# Designing a minibinder against an IPExxxVDY family protein

A tryptophan stands out from one helix of the target, an IPExxxVDY family protein, with a tyrosine and a lysine about one turn away. This patch and its neighbouring loops formed the site for a helical minibinder of 77 residues.

Target sequence: MATVKLSLNTDQITEEFFEDTKLLGIVTTVKDYKFCWNLNNLLELDFRINHEIEIKLKRKRRLYFFSVYEYRDPNSSLCHYLYNNLHDGEFLLPEFKHLDFLWLMKNDTVTDDYLEQVKAWLREIPGVQLITELTNEKIKNKDYLIF

Starting binder: MTIEEAKKEGKEVLKEYYGDISEEELEKELKEVIDPDYLALSEEERESLYKFILENPDLEKDPFAKVEILIYERLNN

The two are predicted to dock like this:
């Protein structure tokens, strides 16, 4: 009985985390911190690693740690989170090994028009090859993105 | 300091981090940091990238960012 209640609380935490979110997957030739620097430099954003956020995953009897870049929109409650999908040889979302970065928009409403604007901005970044929206039903391991 | 000397120091940083890495793989990893695109950046852009790394202290634990800092500082001594 207590174990079942704890499991339901975990599902509630996941549902609450992804409420009113949008998630983009990005394929790009520019990797690692340089991609984040390009976003800041070319789109005048201010992504920074939030040192209080660190995703810890246990895979193959080893612990893997993934940092998250955060940018808070100065004019709204919208928060942007950029995840590197590969770190130290391990994938954050292993079902999407072809995606280099994940861009989560959270904490405020994201209209279709705004999302298309973000995609348009990304297309101007050198090296970006593919941008795809990742909807809830497409993601098997979305709990790996929770911080 | 020459770019080749900076590359040698960068290899040692990466080798210390990876430990058990072949020379072929080490050259590949170093090339991710010191590639033609980095060398083609303007001086202003290289400085901007350097400052970005310094403004994100967690990156100083990243061996590639450590090599980037080392290279920039050696070339601008």
């Amino acid at each position: 009985m207590a174990t079942v209640k704890l499991s339901l609380n975990t599902d509630q935490i996941t549902e609450e985390f992804f409420e009113d979110t949008k998630l983009l997957g990005i394929v790009t030739t520019v990797k690692d911190y340089k991609f984040c620097w390009n976003l800041n430099n070319l789109l005048e954003l201010d992504f920074r690693i939030n040192h209080e956020i660190e995703i810890k995953l246990k895979r193959k009897r080893r612990l893997y740690f993934f940092s998250v870049y955060e940018y808070r929109d100065p004019n709204s409650s919208l928060c942007h989170y950029l995840y590197n999908n590969l770190h130290d040889g391990e994938f954050l979302l292993p079902e999407f090994k072809h995606l280099d970065f994940l861009w989560l928009m959270k904490n405020d409403t994201v209209t279709d028009d705004y999302l298309e604007q973000v995609k348009a901005w990304l297309r101007e970044i050198p090296g970006v090859q593919l941008i795809t929206e990742l909807t809830n039903e497409k993601i098997k391991n979305k709990d790996y993105l929770i911080f | 300091m020459t770019i080749e000397e900076a590359k040698k120091e960068g290899k040692e940083v990466l080798k210390e981090y990876y430990g058990d890495i072949s020379e072929e793989e080490l050259e590949k990893e170093l090339k991710e940091v010191i590639d033609p695109d980095y060398l083609a950046l303007s001086e202003e852009e290289r400085e901007s990238l350097y400052k970005f790394i310094l403004e994100n202290p967690d990156l100083e634990k990243d061996p590639f960012a450590k090599v980037e800092i080392l290279i920039y500082e050696r070339l601008n001594n």

At the start, binder Leu41, Glu45, Ser48, Leu49 and Phe52 gathered around target Trp37. The binder's fourth and fifth helices met target Tyr33, and its Glu68 paired with target Lys34. Each round mutated the current lead, the best design up to that point, and was judged against it. All structures and effects on binding were computed, and none was measured.

## 1. Lys61Arg

The Lys61Arg variant of the binder was predicted to gain affinity and became the current lead. Neither side chain at this loop position touched the target steadily, so direct contacts did not explain the gain. Elsewhere, binder Glu29 acquired a salt bridge to target Lys31.

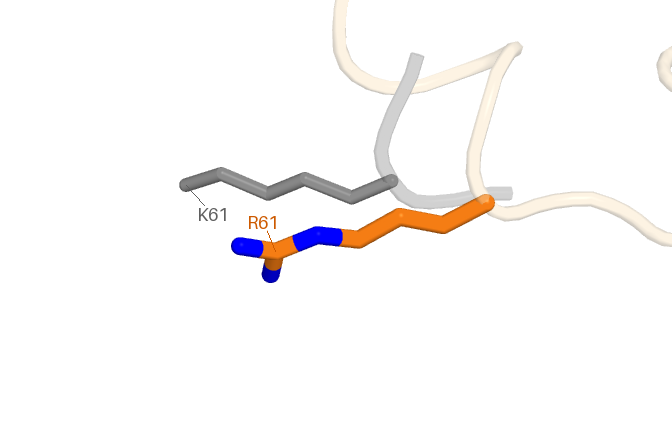
Lys61Arg, with the old side chain gray and the new one orange; target residues, blue in close-ups, are too distant to appear here. Only one of the repeated predictions is pictured each time, with dashes for its possible hydrogen bonds; the discussion ignores those that don't recur across predictions.

## 2. Asp62Ile

Asp62Ile in the binder was expected to lower affinity for the target and was dropped. The loop aspartate had sat near the like charge of target Asp32, which isoleucine only grazed. Removing a repulsion might have helped, but little contact replaced it, and binder Glu29 lost its bridge to target Lys31.

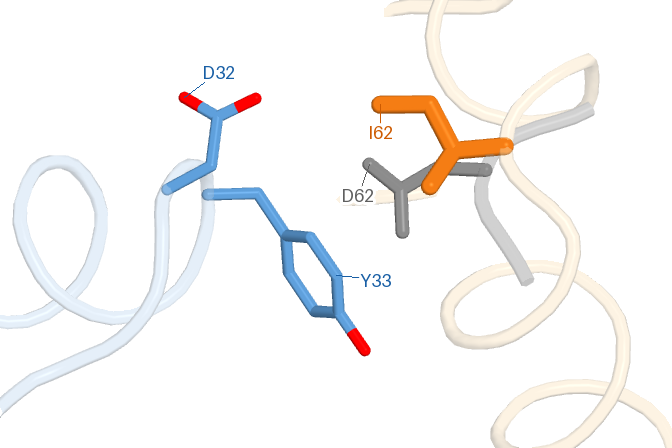
Asp62Ile beside target Asp32 and Tyr33.

## 3. Leu49Val

Leu49Val was likely a setback, so leucine stayed. In the current lead, this fourth-helix residue rested on target Trp37. Valine touched both Trp37 and Lys34, so no missing partner accounted for the result. Its shorter, beta-branched side chain may have fitted less snugly or suited the helix less well.

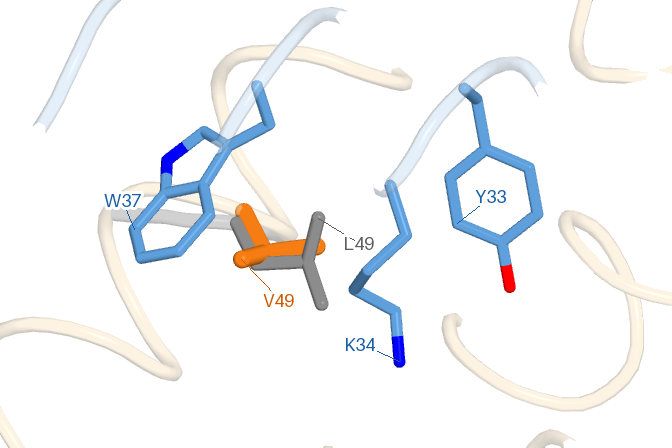
Leu49Val with target Tyr33, Lys34 and Trp37.

## 4. Ser48Met

The Ser48Met variant was predicted to lose a great deal of affinity and was discarded. Serine, in the fourth helix, had lain against target Trp37 and hydrogen-bonded to it. With methionine, the binder could not be placed reliably. Plausibly the longer side chain crowded the indole ring while giving up that bond.

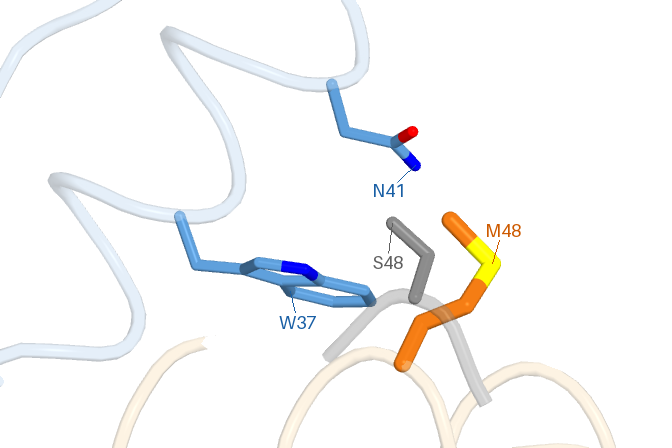
Ser48Met near target Trp37 and Asn41.

## 5. Leu49Trp

Leu49Trp in the binder was expected to lower affinity sharply and was not kept. Leucine had packed against target Trp37, whereas the mutant yielded no trustworthy model of the complex. Since valine had also fared worse, the position seemed to accept a limited range of sizes, which two fused rings exceeded.

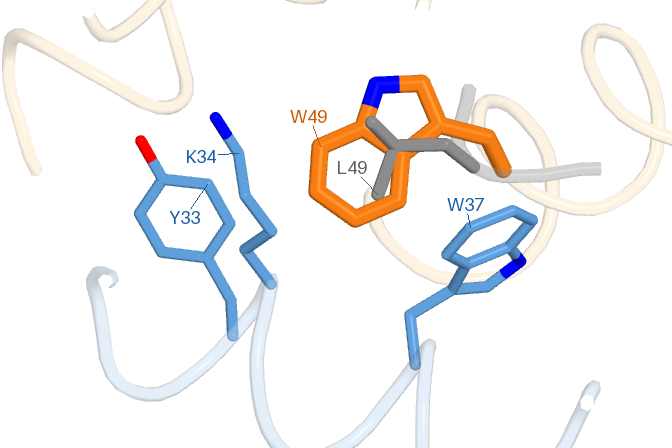
Leu49Trp with target Tyr33, Lys34 and Trp37.

## 6. Ala40Glu

Ala40Glu was likely a step backward, and the current lead stood. This third-helix position had no consistent contact with the target before or after. The bridge from binder Glu29 to target Lys31 disappeared, but any link to the mutation was indirect.

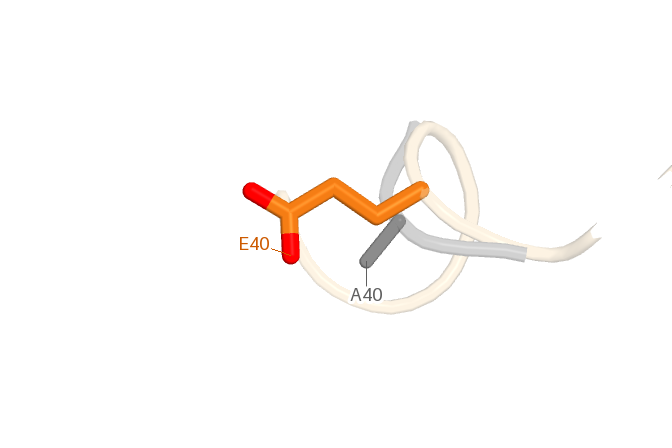
Ala40Glu, with no target residue near enough to draw.

## 7. Glu45Tyr and Pro57Tyr

The variant carrying Glu45Tyr and Pro57Tyr was predicted to keep about the same affinity and was not adopted. In the fourth helix, Tyr45 leaned on target Trp37 as glutamate had. In the following loop, Pro57 had touched target His51, while Tyr57 reached target Asp32, Tyr33, Ile49 and Tyr69, with hydrogen bonds to Asp32, Tyr69 and the Tyr33 backbone.

Meanwhile, binder Leu59 let go of target Tyr33 and Ile49, and binder Asp58 lost its hydrogen bond to target His51. Gains and losses may have cancelled.

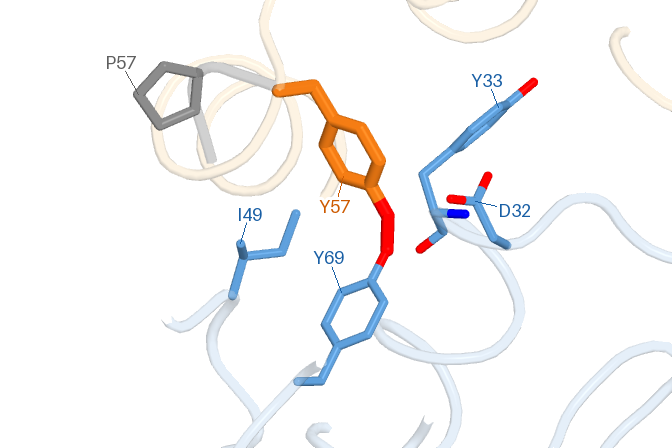
Pro57Tyr among target Asp32, Tyr33, Ile49 and Tyr69, with the old binder laid onto the new pose.

## 8. Ile53Val and Ala65Leu

Together, Ile53Val and Ala65Leu were expected to lower affinity greatly, and neither was retained. The original residues had met target Tyr33 from the fourth and fifth helices, but the mutant had no dependable binding geometry. Valine may have left a gap, or leucine may have crowded the ring; the pairing could not separate these possibilities.

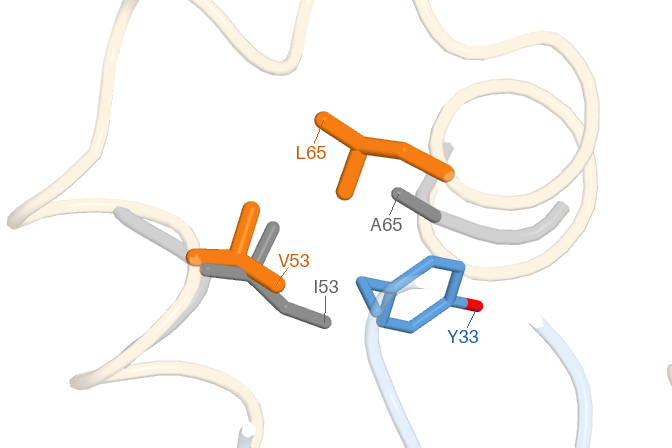
Ile53Val and Ala65Leu around target Tyr33.

## 9. Ser48Leu

Ser48Leu was likely a major setback, so serine remained. Leucine's side chain could not reproduce the hydrogen bond to target Trp37, and the binder's placement again became uncertain. Two larger hydrophobic residues had now behaved alike, suggesting a need for small size, a hydroxyl, or both.

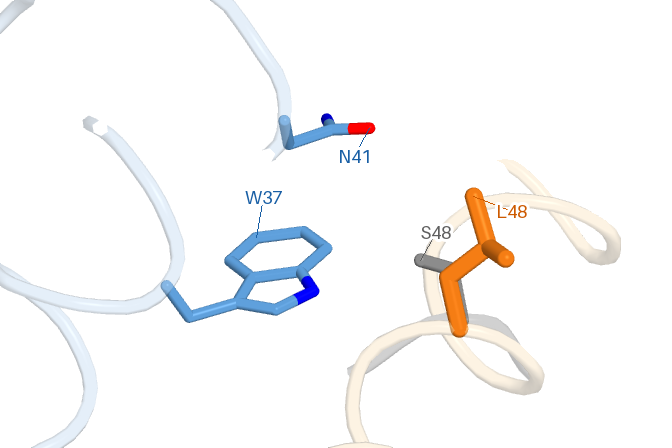
Ser48Leu near target Trp37 and Asn41.

## 10. Leu41Glu and Phe64Gln

The variant with Leu41Glu and Phe64Gln lost predicted affinity and was set aside. Leu41 had reached from a binder loop to target Trp37, whereas glutamate found no lasting partner. In the fifth helix, Gln64 preserved phenylalanine's packing and backbone hydrogen bond with target Tyr33 but lost target Lys31. Both mutations removed nonpolar surface, and either could have been responsible.

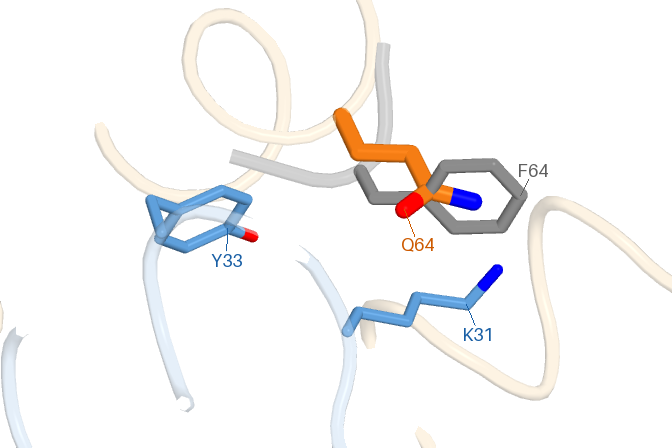
Phe64Gln beside target Lys31 and Tyr33.

## 11. Leu49Phe and Leu59Tyr

Leu49Phe with Leu59Tyr was expected to raise affinity for the target, and both entered the current lead. Where Leu49 had touched only target Trp37, Phe49 spanned Tyr33, Lys34 and Trp37. In the binder loop, Tyr59 gave up leucine's contacts with target Tyr33 and Ile49 and formed no steady new ones.

A single flat ring may have filled space that valine could not, without tryptophan's bulk. That was an inference, since Phe49 was never introduced alone, and binder Asp37 also gained a salt bridge to target Lys34.

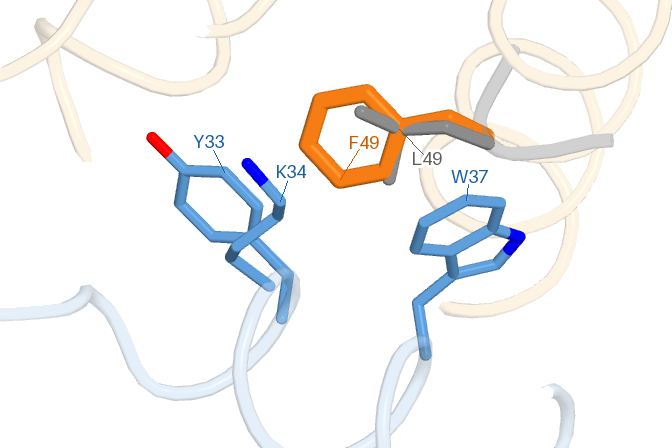
Leu49Phe with target Tyr33, Lys34 and Trp37.

## 12. Pro36Glu and Pro57Phe

Pro36Glu with Pro57Phe was likely an improvement, and the pair was carried forward. Binder position 36, in the third helix, had no stable target contact in either form. Phe57 exchanged proline's contact with target His51 for a broader patch comprising Asp32, Tyr33, Cys36 and Tyr69. Binder Glu29 and Glu32 also formed salt bridges to target Lys31.

Burial of the new ring was a plausible cause, although replacing either proline could also have let the backbone settle differently.

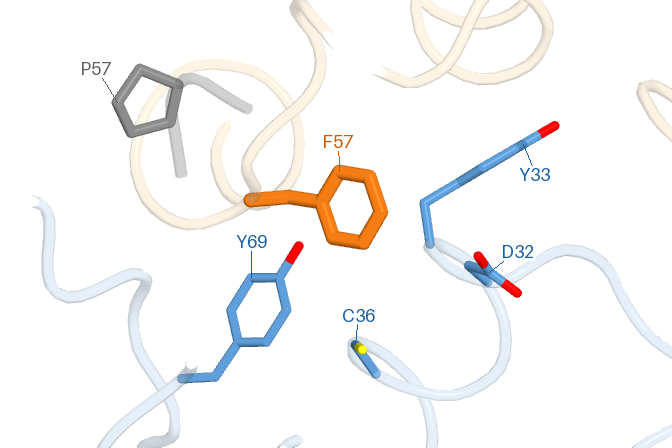
Pro57Phe among target Asp32, Tyr33, Cys36 and Tyr69, with the old binder superposed on the new pose.

## 13. Leu41Asn and Phe57Tyr

The variant combining Leu41Asn and Phe57Tyr suffered a large loss of predicted affinity and was rejected. Asn41 only brushed target Trp37, which leucine had covered. Tyr57 hydrogen-bonded to target Asp32 and still lay against Asp32 and Tyr33, but lost Cys36 and Tyr69. Nearby, binder Asn56 and Asp58 lost hydrogen bonds to target Ile49 and Ser67, respectively.

Tyr57 had been tolerated in round 7, and both polar replacements of Leu41 had accompanied losses. This cast suspicion on Asn41 without isolating it.

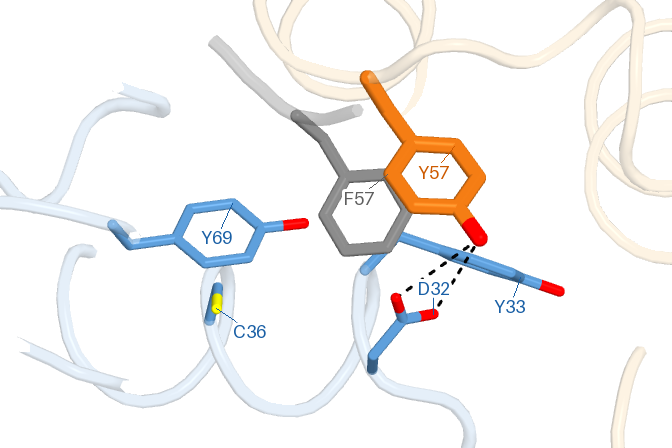
Phe57Tyr with target Asp32, Tyr33, Cys36 and Tyr69.

## 14. Asp35Met and Glu68Phe

Asp35Met and Glu68Phe together were expected to lower affinity and were not kept. Binder Asp35, in a loop, and Glu68, in the fifth helix, had both formed salt bridges to target Lys34. Met35 had no steady partner, and Phe68 touched target Tyr33 without glutamate's hydrogen bond. Binder Asp37 took up a bridge to the lysine, apparently without making up the difference.

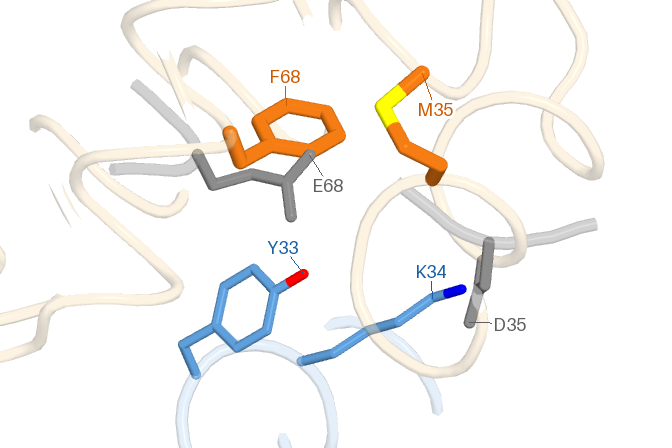
Asp35Met and Glu68Phe with target Tyr33 and Lys34.

## 15. Arg61Gln and Ala65Gln

Arg61Gln with Ala65Gln was likely a setback, leaving the current lead unchanged. By this stage, binder Arg61 lay against target Phe65 and His87, contacts that glutamine did not maintain. Binder Gln65 still touched target Tyr33, as alanine had, but binder Phe57 slipped off target Asp32 and Cys36. Either shorter reach at position 61 or extra bulk at 65 could have shifted the loop.

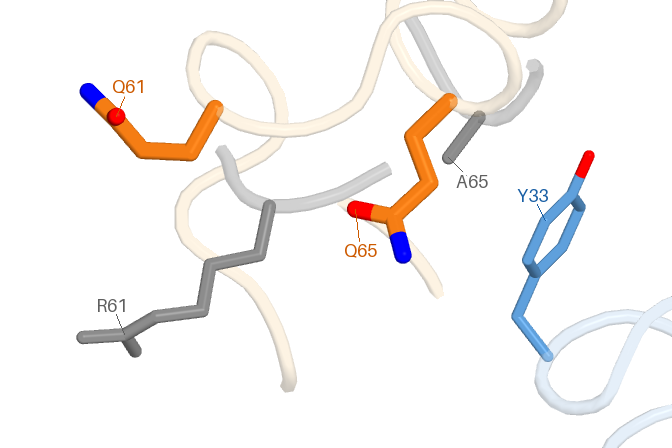
Arg61Gln and Ala65Gln with target Tyr33, the old binder overlaid on the new pose.

## 16. Asn56Asp and Glu68Met

The variant with Asn56Asp and Glu68Met roughly kept its predicted affinity and did not displace the current lead. At the end of the fourth helix, Asp56 retained asparagine's packing on target Arg48 and backbone hydrogen bond with target Ile49. It added a salt bridge to Arg48, though close to the like charge of target Asp46. Met68 stayed against target Tyr33 but lost the hydrogen bond to it and the bridge to target Lys34. These changes may have offset one another.

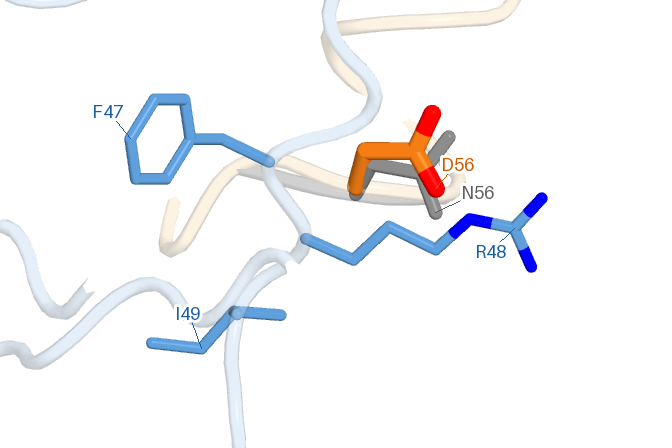
Asn56Asp beside target Phe47, Arg48 and Ile49.

## The final design and what the target wants

The best design came from round 12 and carried Pro36Glu, Leu49Phe, Pro57Phe, Leu59Tyr and Lys61Arg. It was predicted to bind far better than the start, with a confidently modelled interface.

Final binder: MTIEEAKKEGKEVLKEYYGDISEEELEKELKEVIDEDYLALSEEERESFYKFILENFDYERDPFAKVEILIYERLNN

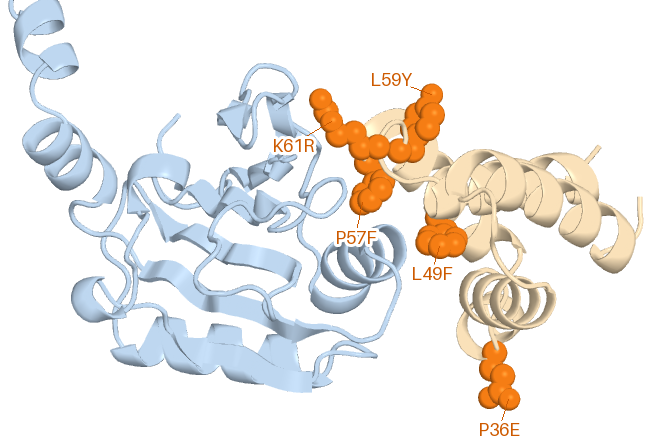
The final complex, with the target pale blue, the binder pale orange and side chains that differ from the start as orange spheres.

The predictions favored a nonpolar cover over target Tyr33, Cys36 and Trp37, supplied by binder Leu41, Phe49, Phe52, Ile53, Phe57 and Ala65. Phenylalanine appeared best suited to binder positions 49 and 57, although each arrived with a second mutation. Position 48 favored a small serine, hydrogen-bonded to target Trp37.

Around this core, they favored acidic residues facing the target's lysines: binder Glu29 and Glu32 at Lys31, and binder Asp35 and Glu68 at Lys34, though Glu68 was replaceable in one combination. A backbone hydrogen bond from binder position 56 to target Ile49, and a long arginine at binder position 61, completed the rim.

The predictions argued most directly against bulky hydrophobic residues at binder position 48, valine or tryptophan at 49, glutamate at 40 and isoleucine at 62. Paired mutations also cautioned against polar residues at 41, larger residues at 65, and removing the acids at 35 and 68 together.